Side-chain replacements in an antibody Fv against a pyridoxamine 5'-phosphate oxidase family protein

This site asked a binder to cover a helix bearing aromatic and small nonpolar side chains while accommodating the acidic and basic groups around it. Burying the nonpolar surface is generally favorable, but taking water away from a neighboring charge carries a cost. The target was a pyridoxamine 5'-phosphate oxidase family protein from Mycobacteriaceae, and the binder was an antibody Fv. Every structure and binding effect described here was computed rather than measured.

Target sequence: MTTFDSDPILELTEYEAWAKLASVTLGRLATSVAGQPEIFPVNFVVQRHTIVLRTAEGTKLLSALINQCVAFEADDHDVYEGWSVIVKGQARVLDDATDIAEAERAQVMPWIPTVKRRFLRITPSAISGRRFRFGGEPDDWSDPS

Starting design: VH: QVQLQESGPGLVKPSETLSLTCTVSGFSSSEPNFHWVRQAPGKGLEWLGVIISPEDTSYNTPFTSRLTISVDTSKNQFSLKLSSVTAADTAVYYCARDDPSAFVHWGQGTLVTVSS VL: EIVLTQSPDFQSVTPKEKVTITCRASQSVGKLLHWYQQKPDQSPKLLIKHAKTLQSGIPSRFSGSGSGTDFTLTINSLEAEDAATYYCQQVKRIPPTFGQGTKLEIK

In silico complex, binder last:
Amino acid sequence: MTTFDSDPILELTEYEAWAKLASVTLGRLATSVAGQPEIFPVNFVVQRHTIVLRTAEGTKLLSALINQCVAFEADDHDVYEGWSVIVKGQARVLDDATDIAEAERAQVMPWIPTVKRRFLRITPSAISGRRFRFGGEPDDWSDPS
Amino acid sequence: QVQLQESGPGLVKPSETLSLTCTVSGFSSSEPNFHWVRQAPGKGLEWLGVIISPEDTSYNTPFTSRLTISVDTSKNQFSLKLSSVTAADTAVYYCARDDPSAFVHWGQGTLVTVSS
Amino acid sequence: EIVLTQSPDFQSVTPKEKVTITCRASQSVGKLLHWYQQKPDQSPKLLIKHAKTLQSGIPSRFSGSGSGTDFTLTINSLEAEDAATYYCQQVKRIPPTFGQGTKLEIK
């Protein structure tokens, strides 16, 4: 028994954050062009501590990403607890045959059966995560004794 | 109560592969992260890597080309293989379990000597 | 890689005295810093996790404080059995790293 195991919010280590990301396939990519934020739901896979996702050519997402820093978020929960992970980094479109072959091995699930799409890879500059315990108001907190 | 026990040869020849197994007993149903840490004689602690699941490992940078950590869930074992060893790899090797992030359970350690 | 620098490297201390060991991180680790005790020929033993959470079975004379880059382990009334080497560890970034250790001996 530890005195602080009941903390409703705990910071994740970097390796726990990557493990949480690897456990889900849906996330959200945030971009900004001239101060205008956009959020895109995306299917993704973790590969070598980067985020790999697919998008169709000509999309609003591709137009927003040329040489831009992005934020990526994924989360999950049940009725008792949840977690959220944010990755900040740089997204680039993969054009090299070697990079594309590697990304294809990640097997990113398409949501829609469509024409083959472009791959994006987010190279992280920062990763952070938290876990939450759901429950009563903080003033209902008592030390277990 | 969780217990960890390292096993493997105590003497390994240079250029060969060091191979160790950590056997886990008293394990609860949650899947914790398992780490390998080593300590050269008279020196401090050096983290080698972690395995989170059979397909999710992270290694310390100097070891990425030589180190493999794996798990056999049917036997409650995880293992370390370090190839191309030299005398610099002589150390006590520990397996450890985090809960979470802090290494709460440690094996007793096993000395591996790299010598002709 | 985050470097942890402990101070002092070595200290000879008298029983019942207060001992303070510091750990400084080269960049912020938040509260993701832990303290271990290691006696000769034994594996490390977790004392304090997340900078200040005392582990079950560890005597209350041990305490930890700090966040960010500066952390302290305190032993309020040293006992003979506390002679050991103490390590801090950060786990915020891969790779997790340890301080170089602080050896305490009894006078």
């Amino acid at each position: 028994m530890t005195t602080f195991d009941s903390d409703p919010i705990l910071e994740l280590t970097e390796y726990e954050a990557w493990a949480k990301l690897a456990s889900v396939t849906l996330g959200r990519l945030a971009t900004s062009v001239a101060g205008q934020p956009e959020i895109f739901p995306v299917n993704f896979v973790v590969q070598r501590h980067t985020i790999v996702l697919r998008t169709a050519e000509g999309t609003k997402l591709l137009s927003a990403l040329i040489n831009q820093c992005v934020a990526f978020e994924a989360d999950d929960h049940d009725v008792y607890e949840g977690w959220s992970v944010i990755v900040k980094g740089q997204a680039r479109v993969l054009d090299d045959a070697t990079d594309i072959a590697e990304a294809e091995r990640a097997q990113v699930m398409p949501w829609i059966p469509t024409v083959k799409r472009r791959f994006l890879r987010i190279t992280p500059s920062a990763i952070s995560g938290r876990r939450f315990r759901f429950g009563g108001e903080p003033d209902d907190w008592s030390d277990p004794s | 109560q969780v217990q960890l026990q390292e096993s493997g040869p105590g003497l390994v020849k240079p250029s060969e592969t060091l191979s160790l197994t950590c056997t886990v007993s008293g394990f609860s149903s949650s899947e914790p992260n398992f780490h390998w840490v080593r300590q050269a004689p008279g020196k401090g602690l050096e983290w080698l890597g972690v395995i989170i699941s059979p397909e999710d490992t992270s290694y310390n940078t100097p070891f990425t080309s030589r180190l493999t950590i794996s798990v056999d869930t049917s036997k409650n074992q995880f293992s370390l293989k370090l190839s191309s060893v030299t005398a610099a790899d002589t150390a006590v090797y520990y397996c450890a379990r985090d809960d979470p992030s802090a290494f709460v359970h440690w094996g007793q350690g096993t000395l591996v000597t790299v010598s002709s | 890689e985050i470097v942890l620098t402990q101070s002092p490297d070595f200290q000879s201390v008298t029983p019942k005295e207060k001992v303070t060991i510091t750990c400084r991180a080269s960049q912020s680790v938040g509260k993701l810093l832990h303290w271990y005790q290691q006696k000769p020929d034994q594996s490390p033993k977790l004392l304090i996790k997340h900078a200040k959470t005392l582990q079950s079975g560890i005597p209350s004379r041990f305490s930890g404080s700090g966040s960010g880059t500066d952390f302290t382990l305190t032993i309020n009334s040293l006992e003979a059995e506390d002679a050991a080497t103490y390590y801090c560890q950060q786990v915020k970034r891969i790779p997790p790293t340890f301080g170089q250790g602080t050896k305490l001996e009894i006078k």

Numbering is sequential along each chain and follows no antibody scheme, and binder residues are marked heavy or light. In the starting model, target Tyr15 lay against heavy His35, heavy Ile52 and light Ile94, and hydrogen-bonded to heavy Asp98. Light Leu32 and light Val91 covered target Thr13. Light Lys92 formed a salt bridge with target Glu11 and a main-chain hydrogen bond with target Glu14. Each step was compared with its parent, the best design up to that point.

The first step, heavy p.Asp56Glu/light p.Gly30Ser, gave a binder predicted to stick to the target better than the starting design. In CDR-H2, heavy Asp56 had only grazed target Ala19, whereas glutamate, one methylene longer, hydrogen-bonded to target His49. Heavy Ser58 gained a bond to the same histidine. In CDR-L1, serine turned the glycine's marginal contact with target Glu11 into a hydrogen bond. Either replacement could have helped, and both were carried forward.

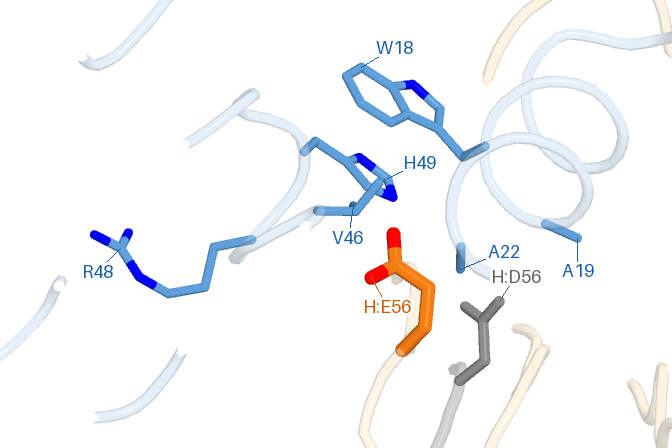
Heavy p.Asp56Glu is shown with the old side chain in gray, the new one in orange and target residues, including Ala19, Arg48 and His49, in blue. Throughout, dashed lines are the polar contacts of just the one model drawn; the description keeps to bonds found in a majority of the models.

With heavy p.Ser101Lys, the modelled association seemed to deteriorate. This CDR-H3 serine had sat at the fringe of target Thr13, Tyr15 and Glu16. Lysine found a salt bridge with target Glu81, but the binder shifted, and heavy Ile52 moved from target Tyr15 to Trp18 while heavy Asn33 came against the tyrosine. The new ion pair apparently did not pay for the rearrangement, and serine stayed.

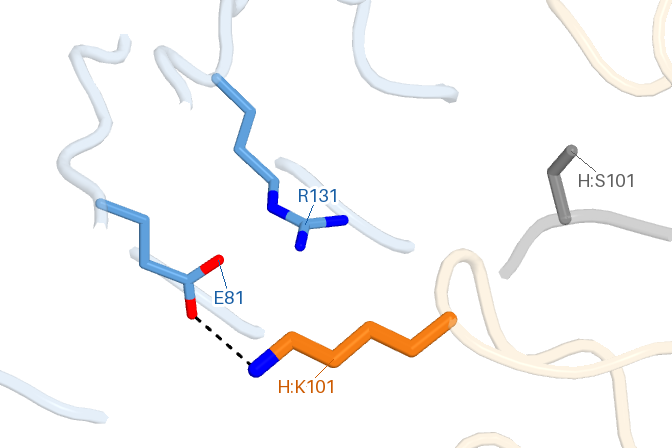
Heavy p.Ser101Lys is shown near target Glu81 and Arg131, with the old binder laid onto the new pose.

Carrying heavy p.Thr57Ala, the binder was expected to attach more firmly. Threonine and alanine alike only brushed target His49, so the direct contact explained little. The changes lay nearby in CDR-H2: heavy Ile52 gained packing against target Trp18, and heavy Glu56 settled against target Gln47 and hydrogen-bonded to the backbone of target Arg48. Removing a beta-branched side chain may have let the loop seat better. This variant became the parent.

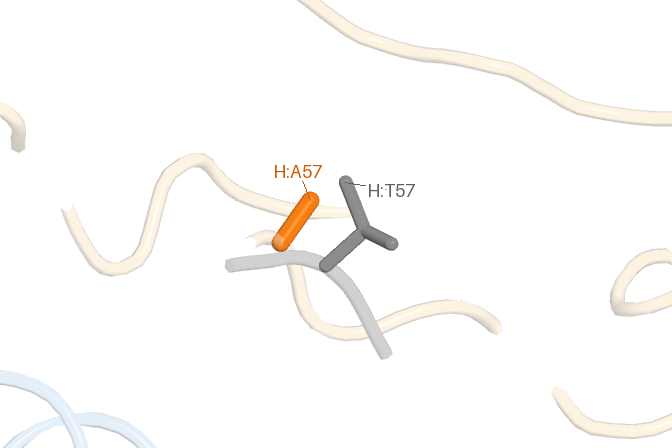
Heavy p.Thr57Ala is shown alone, with no target residue close enough to be drawn.

With heavy p.Ile52Leu/heavy p.Asp98Asn in place, the target was predicted to be engaged about as well as by the parent. Leucine covered target Tyr15, Trp18 and Ala19, just as its isomer had. Asparagine rested against target Tyr15 without the aspartate's hydrogen bond, but also removed a negative charge from beside target Glu16. Around that tyrosine, light Val91 gained contact and heavy Val50 lost it, while heavy Glu56 reached target Val46. Gains and losses may have cancelled, and neither replacement was kept.

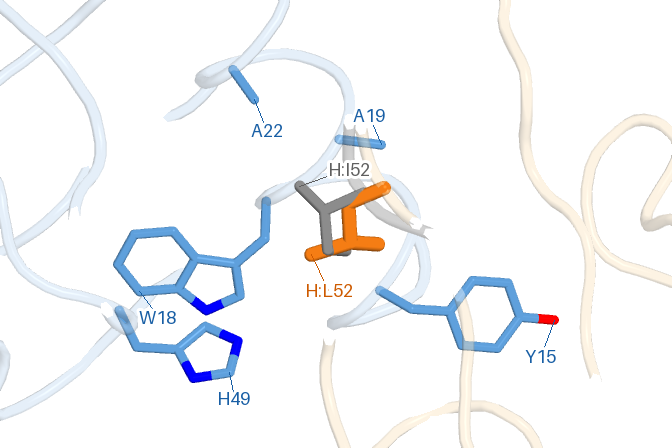
Heavy p.Ile52Leu is shown among target Tyr15, Trp18, Ala19, Ala22 and His49.

The next step was heavy p.Pro100Glu, and its computed consequence for complex formation was a gain. The CDR-H3 proline had made only glancing contact with target Glu16 and Arg131, whereas glutamate formed a salt bridge with target Arg133. A carboxylate suits this pair of strand arginines, but replacing proline also frees the backbone and restores an amide hydrogen, so the charge was not necessarily the cause. Glutamate was carried forward.

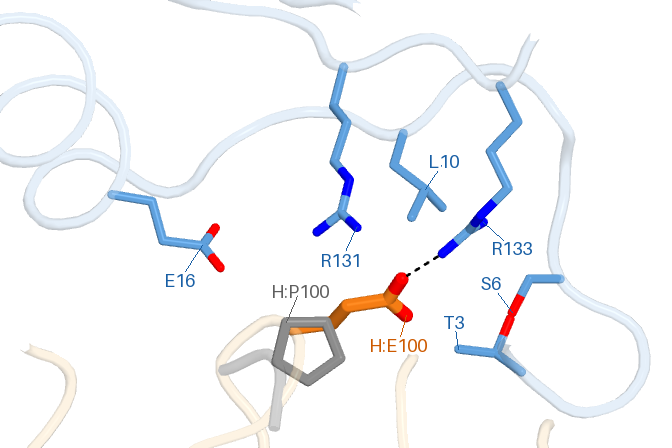
Heavy p.Pro100Glu is shown with target Leu10, Glu16, Arg131 and Arg133.

The light p.Thr53Tyr variant was classed as preserving predicted affinity. In CDR-L2, threonine had scarcely reached target Asp5, and the larger ring lay against target Thr3. A salt bridge also appeared between light Arg93 and target Glu14. The added contacts brought no evident benefit, perhaps in part because chain termini tend to be mobile, and the parent was retained.

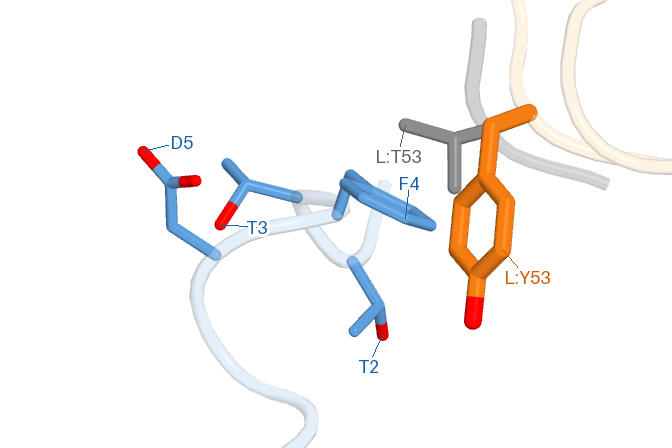
Light p.Thr53Tyr is shown beside target Thr2, Thr3, Phe4 and Asp5.

The binder bearing heavy p.Ser101Arg was predicted to stick far worse than the parent. By then the backbone of heavy Ser101 was hydrogen-bonded to target Glu16. The arginine variant could not be placed reliably on the target, so its contacts could not be read. Taken with the lysine result, this suggested that a long, positively charged side chain fitted poorly here despite the acidic neighbor. Serine was kept.

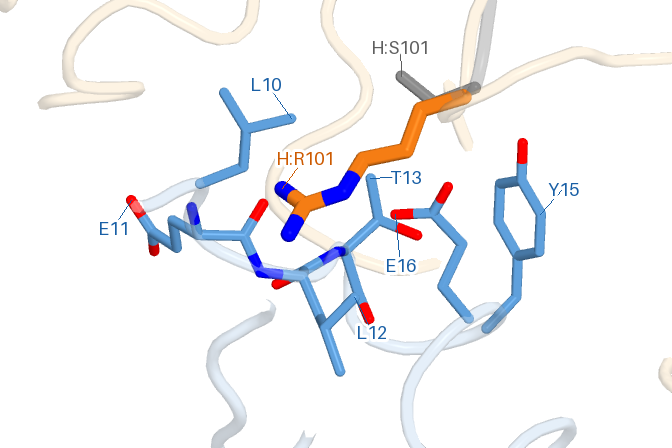
Heavy p.Ser101Arg is shown near target Thr13, Tyr15 and Glu16, with the variant laid onto the parent's pose.

With light p.Lys49Thr, the computed association seemed to hold. This framework lysine had no persistent contact with the target, and threonine only skimmed target Thr3. Neither length nor charge appeared to matter much at so peripheral a position, and the replacement was not adopted.

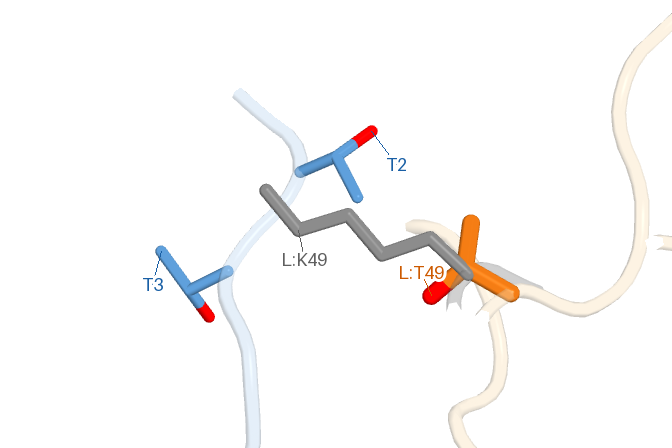
Light p.Lys49Thr is shown with target Thr2 and Thr3.

Carrying light p.Lys31Asn, the binder was expected to attach with about equal firmness. The CDR-L1 lysine had formed a salt bridge with target Asp7, while the shorter, neutral asparagine found no lasting partner. An ion pair on a surface loop often does little more than repay its desolvation, which may be why this one was dispensable. The parent stayed as it was.

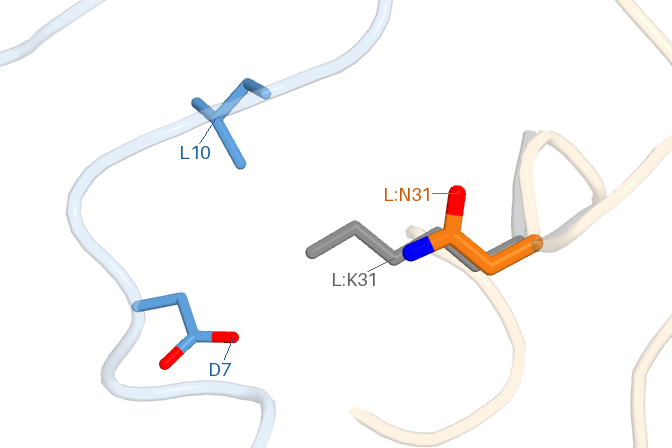
Light p.Lys31Asn is shown near target Asp7 and Leu10.

With heavy p.Glu100Thr in place, modelled engagement of the target was about as good as the parent's. The salt bridge to target Arg133 disappeared, and threonine leaned on target Leu10 instead. Either that packing compensated for the ion pair, or much of the earlier gain had come from removing proline. Glutamate remained, though its charge did not look essential.

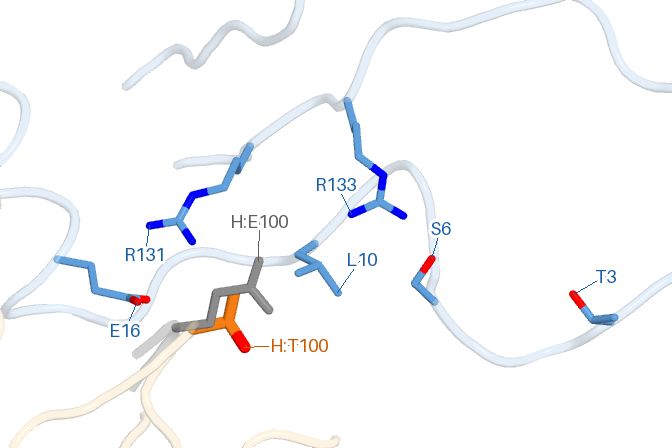
Heavy p.Glu100Thr is shown among target Leu10, Glu16, Arg131 and Arg133.

The heavy p.Ile52Tyr variant was classed as lowering predicted affinity. In this parent, isoleucine lay against target Trp18 and Ala19. Tyrosine kept both contacts, added target Tyr15 and hydrogen-bonded to target His49. Heavy Glu56 also reached target Val46, and the backbone of heavy Ser101 bonded to target Tyr15. These contacts did not explain the loss. Since leucine had been tolerated in a paired replacement, the bulkier ring may have brought strain or a desolvation cost. Isoleucine stayed.

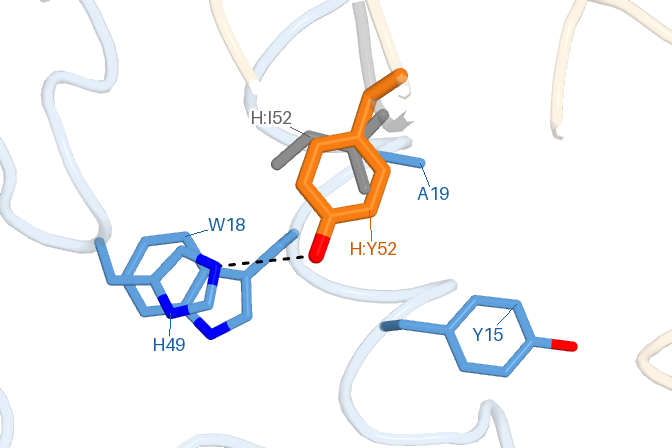
Heavy p.Ile52Tyr is shown with target Tyr15, Trp18, Ala19 and His49.

The binder bearing heavy p.Asp98Leu was predicted to hold the target far more weakly than the parent. The CDR-H3 aspartate had both touched and hydrogen-bonded to target Tyr15, and leucine kept only the packing. Light Pro96 lost its contact with that ring, although the backbone of heavy Pro32 gained a bond to it and heavy Ile52 reached target His49. Asparagine had also given up the hydrogen bond, in a pair that cost nothing overall, so the likelier problem was a larger, nonpolar group in a place suited to a small polar one. The replacement was dropped.

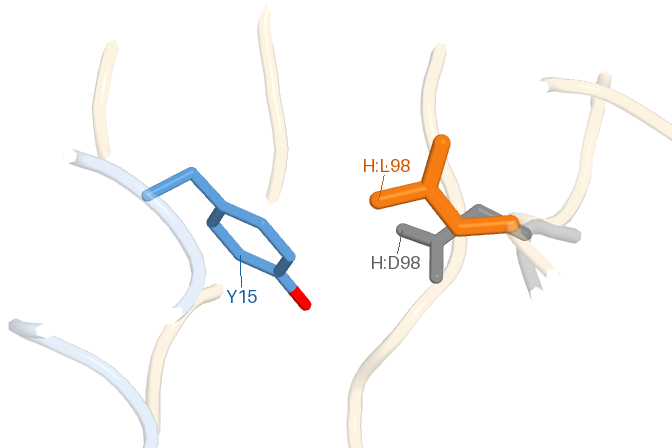
Heavy p.Asp98Leu is shown beside target Tyr15.

With heavy p.Glu56Asp/light p.Lys92Arg, the modelled association seemed to deteriorate sharply. Shortening heavy Glu56 removed its packing against target Gln47 and its bond to the backbone of target Arg48, leaving only a faint contact with that arginine. In CDR-L3, light Arg92 preserved the salt bridge to target Glu11 and the main-chain bond to target Glu14, and added packing against the former. The visible losses pointed to the heavy chain, but a cost from the larger guanidinium group could not be excluded. Neither replacement was kept.

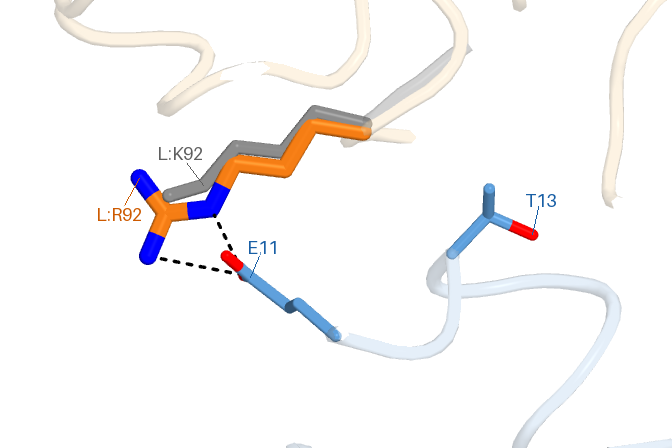
Light p.Lys92Arg is shown with target Glu11 and Thr13.

For heavy p.Glu56Asp/heavy p.Glu100Asp, the computed consequence for complex formation was a loss. Heavy Asp56 no longer held target Gln47 or Arg48, and heavy Ser58 lost its hydrogen bond to target His49. Heavy Asp100 still made a salt bridge, with target Arg131 in place of Arg133. Both steps that shortened heavy Glu56 had fared worse, suggesting that its reach mattered, although it was never changed alone. The parent kept both glutamates.

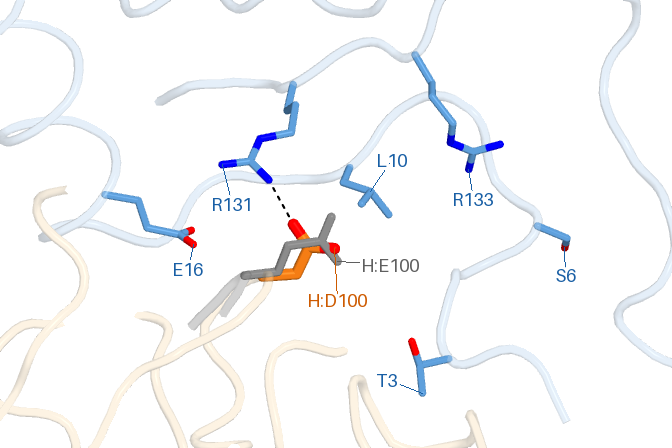
Heavy p.Glu100Asp is shown near target Leu10, Glu16, Arg131 and Arg133.

Carrying heavy p.Glu31Asp, the binder was expected to attach about as firmly as the parent. Neither acid at this CDR-H1 position made sustained contact with the target, so the shorter side chain presumably had nothing to lose. The parent was unchanged.

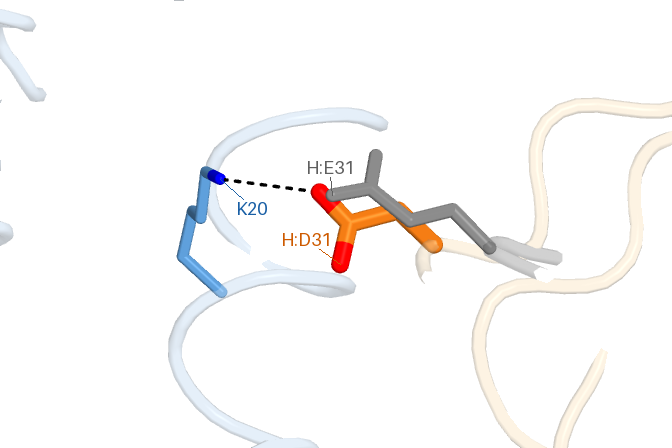
Heavy p.Glu31Asp is shown with target Lys20.

The best design of the series carried heavy p.Asp56Glu/heavy p.Thr57Ala/heavy p.Pro100Glu/light p.Gly30Ser. It ranked far above the starting design in predicted binding, and its interface was modelled with confidence.

Final design: VH: QVQLQESGPGLVKPSETLSLTCTVSGFSSSEPNFHWVRQAPGKGLEWLGVIISPEEASYNTPFTSRLTISVDTSKNQFSLKLSSVTAADTAVYYCARDDESAFVHWGQGTLVTVSS VL: EIVLTQSPDFQSVTPKEKVTITCRASQSVSKLLHWYQQKPDQSPKLLIKHAKTLQSGIPSRFSGSGSGTDFTLTINSLEAEDAATYYCQQVKRIPPTFGQGTKLEIK

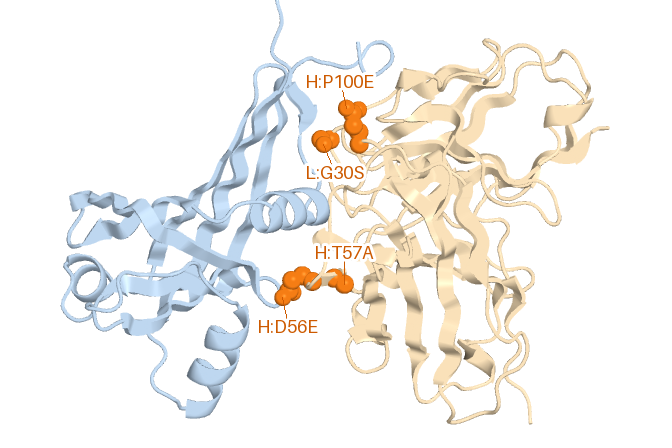
The whole final complex is shown with the target in pale blue, the binder in pale orange and the side chains that differ from the start as orange spheres.

The predictions favored a binder that enclosed target Tyr15 with heavy His35, heavy Val50, light Ile94 and light Pro96, together with a small polar side chain such as heavy Asp98. Beside it, target Trp18 and Ala19 were best served by a medium aliphatic residue such as heavy Ile52. The light chain held target Glu11 through Glu14, using nonpolar packing from light Leu32 and Val91, the hydroxyl of light Ser30, and the charge and backbone of light Lys92. Toward target Gln47, Arg48 and His49, the preferred arrangement was the long acid of heavy Glu56, followed by a small heavy Ala57 and a hydrogen-bonding heavy Ser58. In CDR-H3, glutamate or threonine served at heavy position 100, with serine next to it.

The predictions disfavored long basic side chains at heavy 101, leucine at heavy 98, tyrosine at heavy 52, proline at heavy 100 and, probably, a shortened acid at heavy 56. They were largely indifferent to the replacements tried at heavy 31 and light 31, 49 and 53. On this surface, an extra salt bridge or hydrogen bond appeared to count for less than a side chain whose size and polarity fitted its place.